An antibody against this GIY-YIG domain-containing protein from Alphaproteobacteria faces a mixed chemical problem. The site sets leucines and aromatic rings, which favor burial, beside charged side chains, which need water or a polar partner. A binder has to cover the first kind without stranding the second.

Target sequence: MRTFEPTVYVLASHYRGRLYTGVTSDLMARIYQHRDETMQGYTSRRDIKRLVWFETHDDIEVAIAREKTIKRWPRQWKFNVIEEANPDWLDLAEPLGFPPLK

Starting antibody Fv: VH: EVQLVQSGAEVKKPGASVKVSCKASGYTFTLYYMHWVRQAPGQGLEWIGGIYPLLGTPFYRRKFQGRVTMTADTSTSTVYMELSSLRSEDTAVYYCARSVANTFTFFYWGQGTLVTVSS VL: DVQVTQSPSSLSASVGDRVTITCRSSESLYEKYGINQLSWYLHKPGKAPQLLIYEVSLRASGVPDRFSGSGSGTDFTLTISSLQPEDFATYYCQQSLGRVITFGQGTKVEIK

Backbone model:
Amino acid sequence: MRTFEPTVYVLASHYRGRLYTGVTSDLMARIYQHRDETMQGYTSRRDIKRLVWFETHDDIEVAIAREKTIKRWPRQWKFNVIEEANPDWLDLAEPLGFPPLK
Amino acid sequence: EVQLVQSGAEVKKPGASVKVSCKASGYTFTLYYMHWVRQAPGQGLEWIGGIYPLLGTPFYRRKFQGRVTMTADTSTSTVYMELSSLRSEDTAVYYCARSVANTFTFFYWGQGTLVTVSS
Amino acid sequence: DVQVTQSPSSLSASVGDRVTITCRSSESLYEKYGINQLSWYLHKPGKAPQLLIYEVSLRASGVPDRFSGSGSGTDFTLTISSLQPEDFATYYCQQSLGRVITFGQGTKVEIK
């Protein structure tokens, strides 16, 4: 069966835009869900779709605690951690195999 | 079930280059960072650098900048480290290690590859 | 680069002893994001290093309860509450603040 891979992730509307922080045990399925919900119009003010950062963990409870911590961060701290790995704020879903947004 | 399997031991002369491979299995290759750490005889652990395979972006310790190249091949789930202009002090066991992103904590390690540099 | 220095460089102990190893960083590891990025590894000759403790005090999966970590800022401690025969090894602390990783010089724990 597939590996259980707890992951904290951040979605962005655009470069240094609005951010959404989440946690999941299956990043690919969660990104698919976010994109599917948007395409079906479930989220009326949901321009927050670009996967700009993620952090995979070995333990779901650690990932959940990490997600709660990151949610409380100032925006600049989130920008800093995103830009250390992804300075151009690329949509990481594309190299993970998703089609471009739009 | 996570496994990191490295290429075999190498013997090189000073001035040559060496390329060590690390093949990953048992997890989603592009969700994690891969690093290289070495230990010379009688010495401690020394981090060389790492790579973010999803984007192919390497990052190196300043000491090795200009002599090391790290690459990732996502189709084979393999990371490579090439160290050039070898010296006797580069004799060491070289480990690949997978990190949890951003904390760079090494939960899984390869078996190690001995590189011997001698005339 | 942030440097980390371990103390002692070596020690001799008996099975059942309480062992304490310290790690001191040249800069506060508390600085960014409110988290100290400090890990501890066990290393035996001929084997790959093994993660024991990460984020100062979190035990890696499968690591026995006798291993504990503590500290903050610049001063960190690994404690083995009751040393076992398999614990004779070299121990390393590791900082991972930002993009530069450094290891302590190591602490060799030997049988008395």
């Amino acid at each position: 069966m597939r590996t259980f891979e707890p992951t904290v992730y951040v979605l962005a509307s655009h470069y240094r835009g609005r951010l959404y922080t989440g946690v999941t045990s299956d990043l690919m399925a969660r990104i698919y869900q976010h994109r599917d919900e948007t395409m079906q119009g479930y989220t009326s003010r949901r321009d927050i779709k670009r996967l700009v950062w993620f952090e995979t963990h070995d333990d779901i409870e650690v990932a959940i605690a990490r997600e709660k911590t990151i949610k409380r961060w100032p925006r600049q701290w989130k920008f800093n951690v995103i830009e250390e790995a992804n300075p151009d704020w690329l949509d990481l879903a594309e190299p993970l195999g998703f089609p471009p947004l739009k | 079930e996570v496994q990191l399997v490295q290429s075999g031991a190498e013997v090189k002369k000073p001035g040559a280059s060496v390329k060590v491979s690390c093949k990953a299995s048992g997890y989603t290759f592009t969700l994690y960072y891969m690093h290289w750490v070495r230990q010379a005889p009688g010495q401690g652990l020394e981090w060389i650098g790492g790579i973010y395979p999803l984007l192919g972006t390497p990052f190196y310790r300043r000491k090795f900048q200009g002599r090391v190249t790290m690459t990732a091949d996502t189709s084979t789930s393999t990371v490579y480290m090439e160290l050039s202009s070898l010296r006797s002090e580069d004799t060491a066991v070289y480990y690949c290690a997978r990190s949890v992103a951003n904390t760079f904590t090494f939960f899984y390690w390869g078996q190690g590859t001995l590189v011997t540099v001698s005339s | 680069d942030v440097q980390v220095t371990q103390s002692p460089s070596s020690l001799s102990a008996s099975v059942g002893d309480r062992v304490t190893i310290t790690c001191r960083s040249s800069e506060s590891l508390y600085e960014k994001y409110g988290i100290n990025q400090l890990s501890w590894y066990l290393h035996k000759p001929g084997k790959a290093p093994q993660l024991l403790i990460y984020e100062v005090s979190l035990r890696a999966s499968g690591v026995p309860d006798r291993f504990s970590g503590s500290g903050s800022g610049t001063d960190f401690t690994l404690t083995i509450s009751s040393l076992q025969p398999e614990d004779f090894a070299t121990y390393y602390c590791q900082q991972s603040l930002g993009r530069v990783i450094t290891f302590g010089q190591g602490t060799k724990v030997e049988i008395k």

Every structure and outcome here is computed rather than measured, with each effect inferred by comparing predicted interfaces. Residues are numbered sequentially along each chain, not by an antibody scheme. Each variant is made from, and compared with, the baseline, meaning the best design so far.

## Variant 1: heavy-chain 30, light-chain 33

Heavy-chain T30->I with light-chain Y33->R leaves predicted binding about the same. Isoleucine rests on target L96, which threonine only grazes. Arginine gives up tyrosine's packing against target W73 and W77 for contact with V81 and a salt bridge to E84. Gains and losses may cancel, and the starting design remains the baseline.

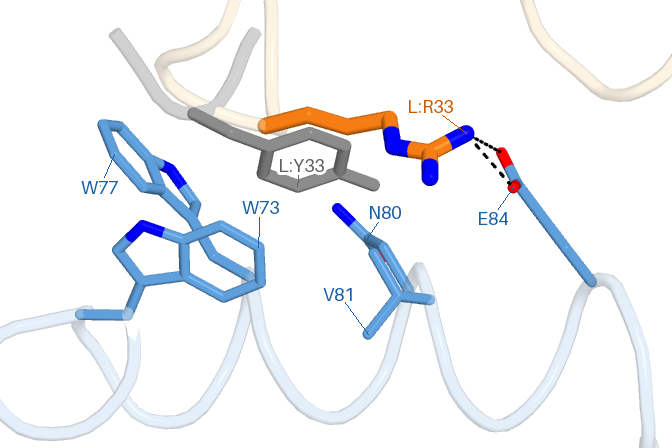
Light-chain Y33->R near target W73, W77, V81 and E84, with the old side chain gray, the new one orange and target residues blue. In every panel, a dashed line is a polar contact in that particular model; a bond that most other predictions lack is treated as absent in the text.

## Variant 2: heavy-chain 55

Heavy-chain L55->Y is predicted to impair binding greatly and is dropped. The leucine, in CDR-H2, lies against target L92. Tyrosine cannot be placed reliably, so it is only a guess that its larger, more polar side chain fits poorly.

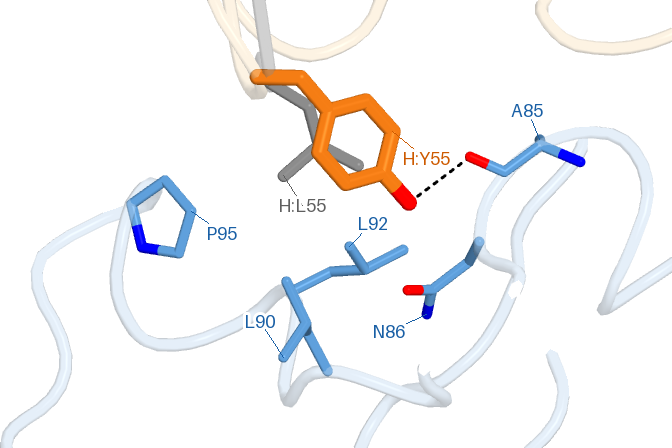
Heavy-chain L55->Y near target L90, L92 and P95.

## Variant 3: heavy-chain 55

With heavy-chain L55->H, the modelled interface deteriorates sharply. Histidine also lacks a dependable modelled position. Both results suggest that the surface around target L92 prefers a branched aliphatic side chain to a polar ring. Leucine stays.

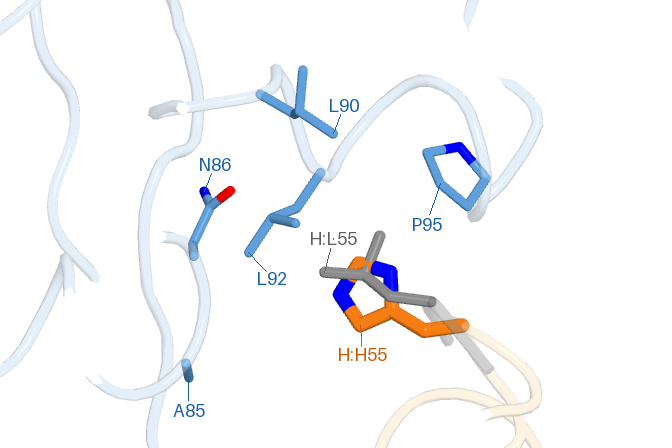
Heavy-chain L55->H near target L90, L92 and P95.

## Variant 4: heavy-chain 101 and 102

Heavy-chain A101->Q and N102->L together give a large predicted gain and form the new baseline. The old CDR-H3 residues merely skim the target strand around E55. Glutamine now packs against target W53 and E55, while leucine covers R66 and W73 and hydrogen-bonds to E55 through its backbone.

Leucine plausibly suits the tryptophan ring and the hydrocarbon part of arginine better than polar asparagine does. Nearby contacts shift too, with heavy-chain Y108 gaining a hydrogen bond to target D58. This variant alone cannot divide the credit.

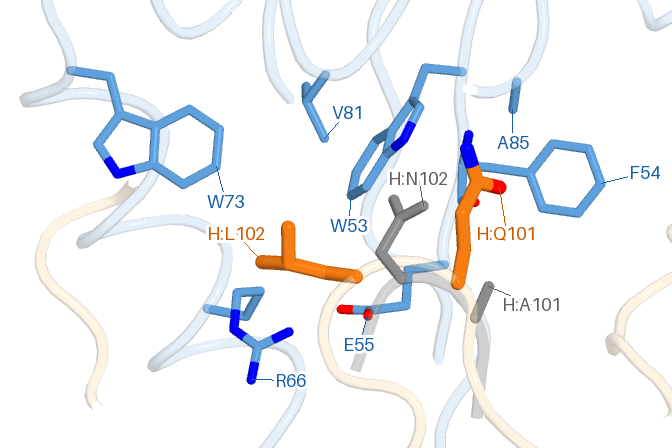
Heavy-chain A101->Q and N102->L near target W53, E55, R66 and W73.

## Variant 5: light-chain 56

Light-chain V56->A is predicted to improve binding and is carried forward. Neither residue at this CDR-L2 position holds a steady contact with the target, but heavy-chain Y108 gains packing against target D58. The effect seems indirect, perhaps because a smaller side chain lets neighboring loops settle.

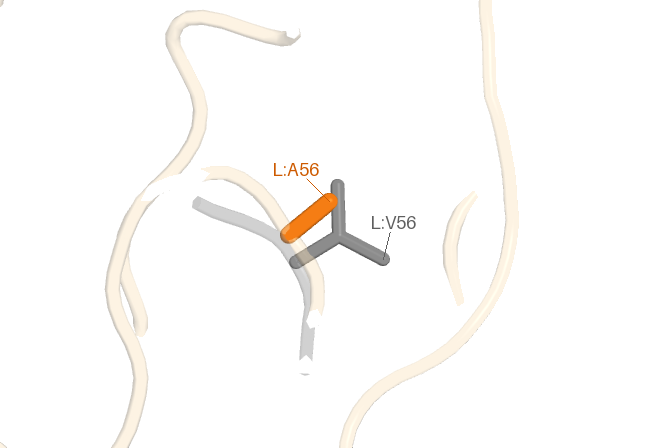
Light-chain V56->A, with no target residue close enough to draw.

## Variant 6: light-chain 101

Light-chain I101->V is computed to be roughly neutral and is not kept. Neither version of this CDR-L3 residue engages the target steadily. Light-chain R99 loses a hydrogen bond to the backbone of target E84, at no evident cost.

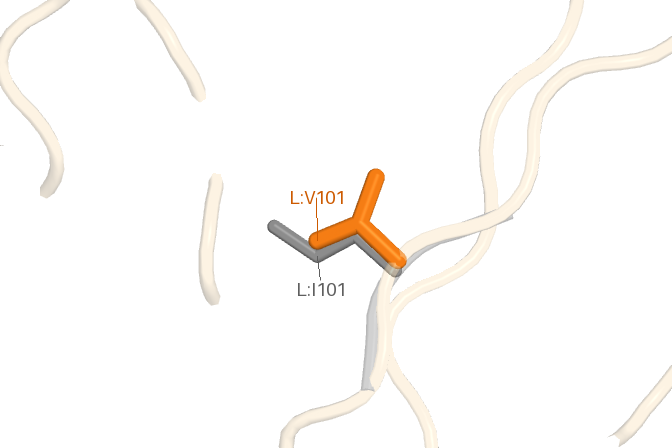
Light-chain I101->V, with no target residue within drawing range.

## Variant 7: heavy-chain 31 and 52

The variant carrying heavy-chain L31->F and Y52->R is predicted to bind better and becomes the baseline. In CDR-H1, phenylalanine keeps leucine's contacts with target E5, F54 and T56 and extends to L27 and L96, apparently filling more of a hydrophobic patch. In CDR-H2, arginine hydrogen-bonds to the backbone of target A85, a residue that tyrosine only brushes. Either mutation, or both, could be responsible.

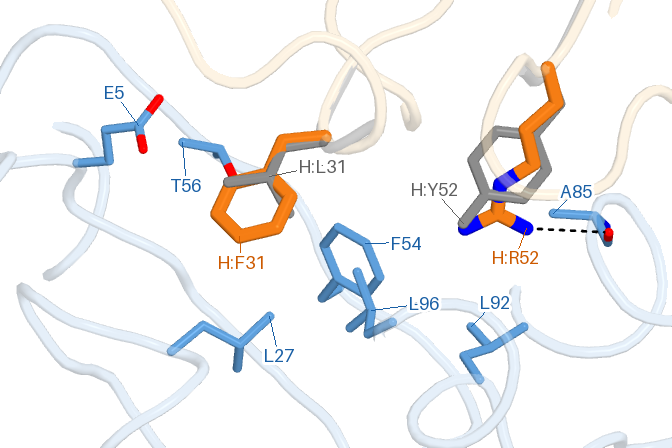
Heavy-chain L31->F and Y52->R near target L27, F54, A85 and L96.

## Variant 8: heavy-chain 30 and 54

Heavy-chain T30->K with L54->F is computed to be unfavorable, so neither is kept. Lysine loses threonine's glancing contacts, and phenylalanine covers the same target residues as leucine: F54, L92, P95 and L96. Meanwhile heavy-chain F31 loses target L27, and heavy-chain R52 moves its hydrogen bond from target A85 to F54. The extra bulk may disturb neighbors without reaching anything new.

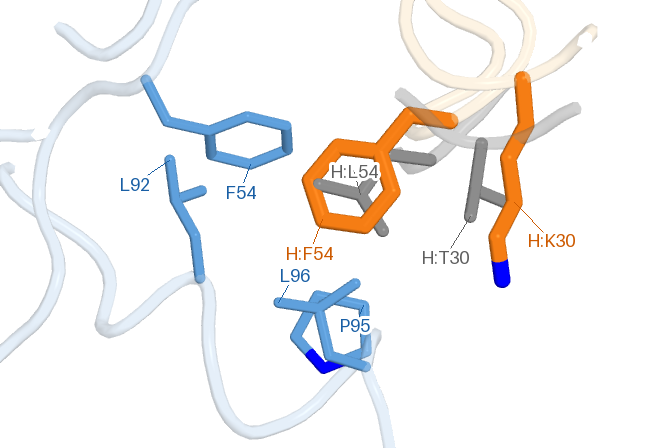
Heavy-chain T30->K and L54->F near target F54, L92, P95 and L96.

## Variant 9: heavy-chain 101

Heavy-chain Q101->A makes little difference to predicted binding, and the baseline keeps glutamine. Alanine loses target W53 but preserves the packing and backbone hydrogen bond with E55. The glutamine side chain thus looks dispensable, which points to heavy-chain L102 as the main source of the gain in variant 4.

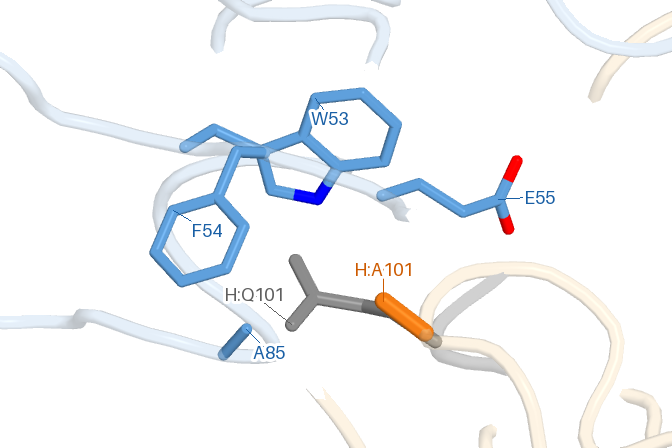
Heavy-chain Q101->A near target W53, F54 and E55.

## Variant 10: light-chain 55

Light-chain E55->Y brings a large predicted loss and is discarded. This CDR-L2 glutamate forms a salt bridge with target R66, whereas uncharged tyrosine only grazes H57. Heavy-chain Q101 and L102 also lose their backbone hydrogen bonds to target E55, so the charge pair may help hold CDR-H3 in place as well.

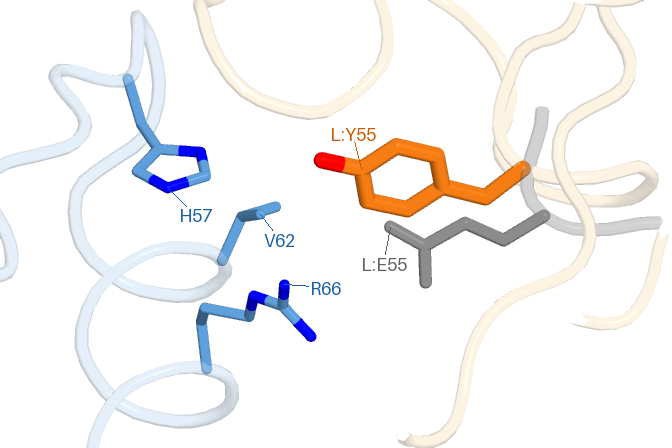
Light-chain E55->Y near target H57, V62 and R66.

## Variant 11: heavy-chain 101, light-chain 31

Combining heavy-chain Q101->A with light-chain E31->G is computed to be about neutral, and the baseline stands. Alanine still lies against target E55. The CDR-L1 glutamate scarcely reaches target W77, so glycine probably has little to lose there.

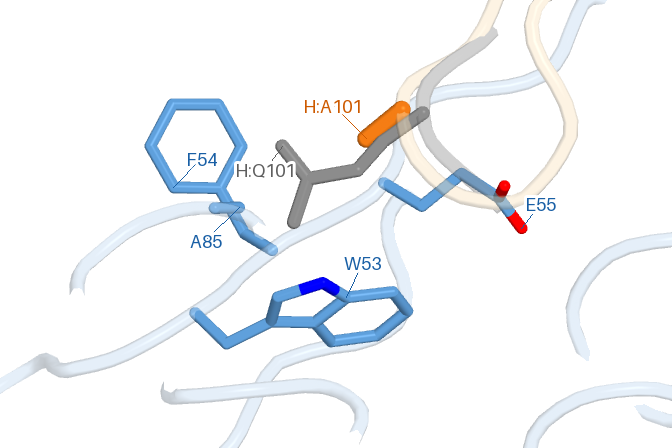
Heavy-chain Q101->A near target W53, E55 and A85.

## Variant 12: heavy-chain 52 and 101

With heavy-chain R52->L and Q101->V, the antibody is predicted to bind far worse, and both are dropped. Leucine's side chain cannot hydrogen-bond to target A85 and finds no other steady partner. Valine retains glutamine's contacts with target W53 and E55. Suspicion therefore falls on the missing arginine, although a cost from valine is not excluded.

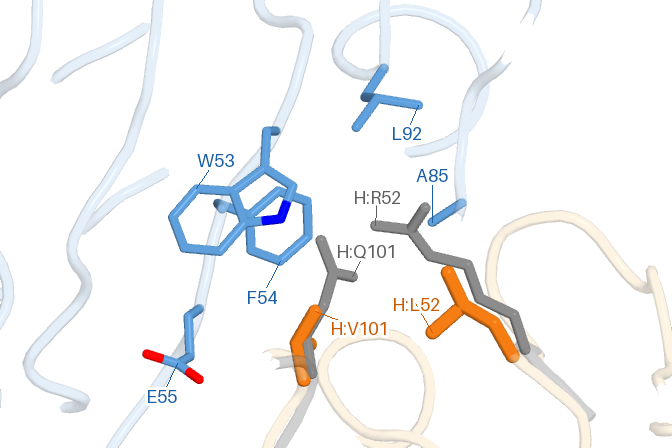
Heavy-chain R52->L and Q101->V near target W53, E55, A85 and L92.

## Variant 13: heavy-chain 31 and 52

Heavy-chain F31->L with R52->K is computed to be strongly unfavorable and is not adopted. Leucine falls short of target L27 and L96. Lysine keeps the positive charge but loses the hydrogen bond to target A85, suggesting that this bond needs arginine's longer reach and guanidinium group. The two costs cannot be separated.

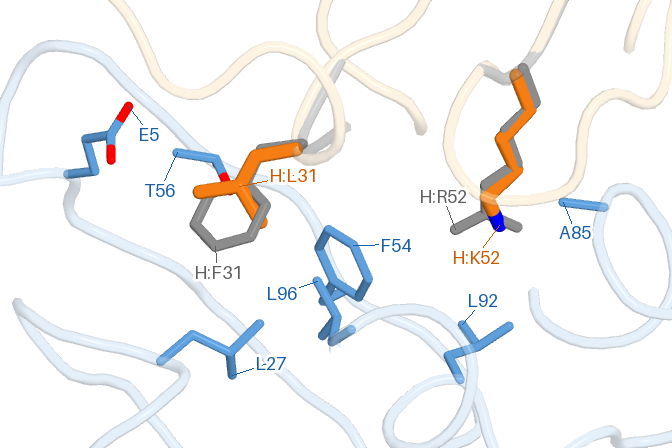
Heavy-chain F31->L and R52->K near target L27, F54, A85 and L96.

## Variant 14: heavy-chain 52, light-chain 33

Heavy-chain R52->L with light-chain Y33->F is predicted to impair binding, leaving the baseline unchanged. The bond to target A85 disappears again. Phenylalanine keeps most of tyrosine's packing, but without a hydroxyl it loses the hydrogen bonds that the baseline now makes to target E84 and the V81 backbone. The loss is smaller than in variant 12, which shares R52->L, so the hydroxyl is not shown to be essential.

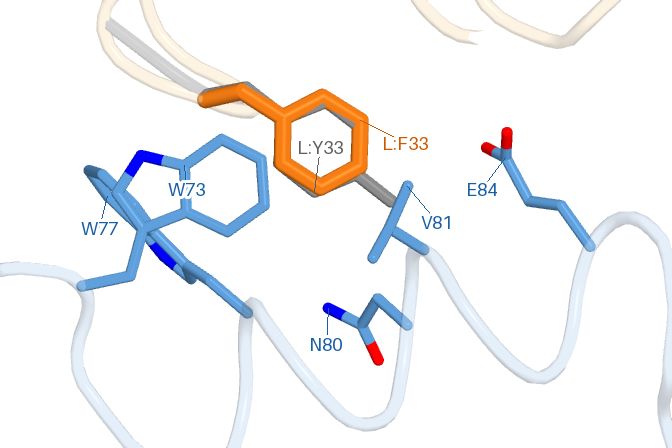
Light-chain Y33->F near target W73, W77, V81 and E84.

## Variant 15: heavy-chain 103

Heavy-chain T103->P yields no clear predicted change, and threonine stays. Both residues sit at the fringe of target R66. Neighboring CDR-H3 residues exchange some contacts for others, suggesting that the loop can accommodate proline's rigid backbone.

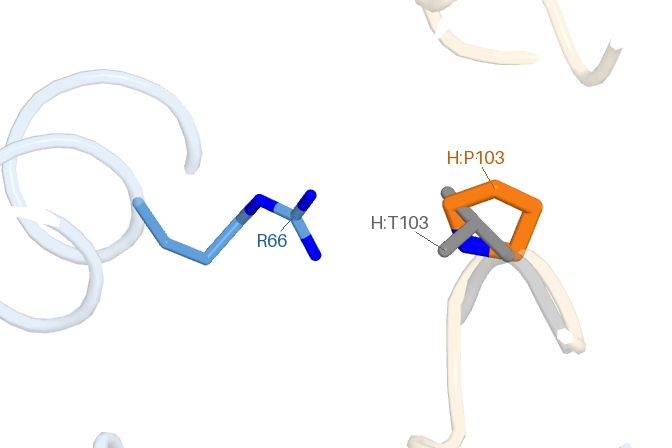
Heavy-chain T103->P near target R66.

## Variant 16: heavy-chain 102, light-chain 55

With heavy-chain L102->Q and light-chain E55->R, the modelled interface deteriorates severely, and neither is kept. Glutamine touches target E55 but loses leucine's backbone hydrogen bond and its packing against R66 and W73. Arginine removes the salt bridge to target R66 and may be repelled by it. Both mutations plausibly weaken the same part of the interface.

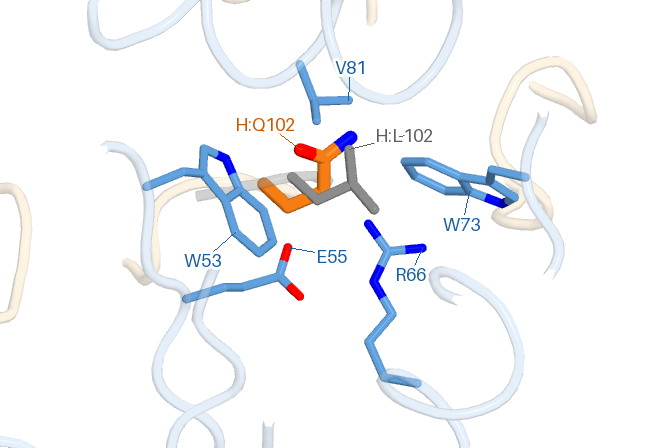
Heavy-chain L102->Q near target E55, R66 and W73.

## The best design and what the predictions favor

The best design carries heavy-chain L31->F, Y52->R, A101->Q and N102->L, plus light-chain V56->A. It is predicted to bind far better than the start, and its interface is modelled with confidence.

Final sequence: VH: EVQLVQSGAEVKKPGASVKVSCKASGYTFTFYYMHWVRQAPGQGLEWIGGIRPLLGTPFYRRKFQGRVTMTADTSTSTVYMELSSLRSEDTAVYYCARSVQLTFTFFYWGQGTLVTVSS VL: DVQVTQSPSSLSASVGDRVTITCRSSESLYEKYGINQLSWYLHKPGKAPQLLIYEASLRASGVPDRFSGSGSGTDFTLTISSLQPEDFATYYCQQSLGRVITFGQGTKVEIK

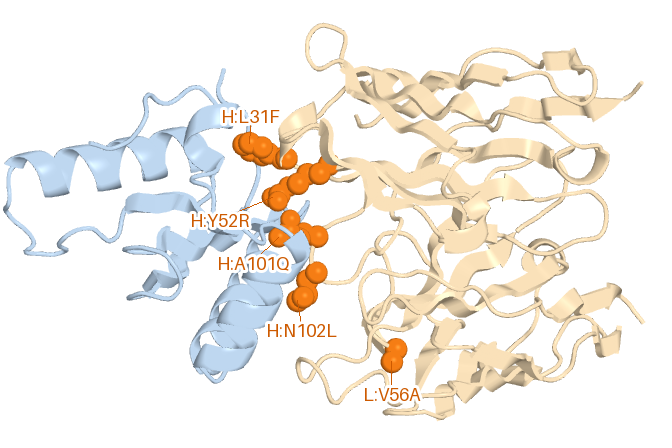
The final complex, with the target pale blue, the antibody pale orange and side chains that differ from the start as orange spheres.

The predictions favor hydrophobic side chains matched in shape to each patch. Heavy-chain F31, L54 and L55 cover the surface formed by target L27, F54, L92, P95 and L96, while heavy-chain L102 lies across target R66 and W73. Light-chain Y33 brings an aromatic ring to target W73 and W77, though arginine is tolerated there in one paired variant.

Around this packing, they favor specific polar partners: glutamate at light-chain 55 for target R66, and arginine at heavy-chain 52 for the backbone of target A85. Backbone hydrogen bonds from CDR-H3 to target E55 and a salt bridge from heavy-chain R98, never varied here, to target D58 also contribute contacts. Alanine is preferred to valine at light-chain 56, while heavy-chain 101 accepts alanine and 103 accepts proline.

The predictions disfavor polar rings at heavy-chain 55 and removal of the negative charge at light-chain 55. On the less direct evidence of paired mutations, they also disfavor replacing heavy-chain R52, shrinking F31, making L102 polar, or combining lysine at heavy-chain 30 with a bulkier residue at 54.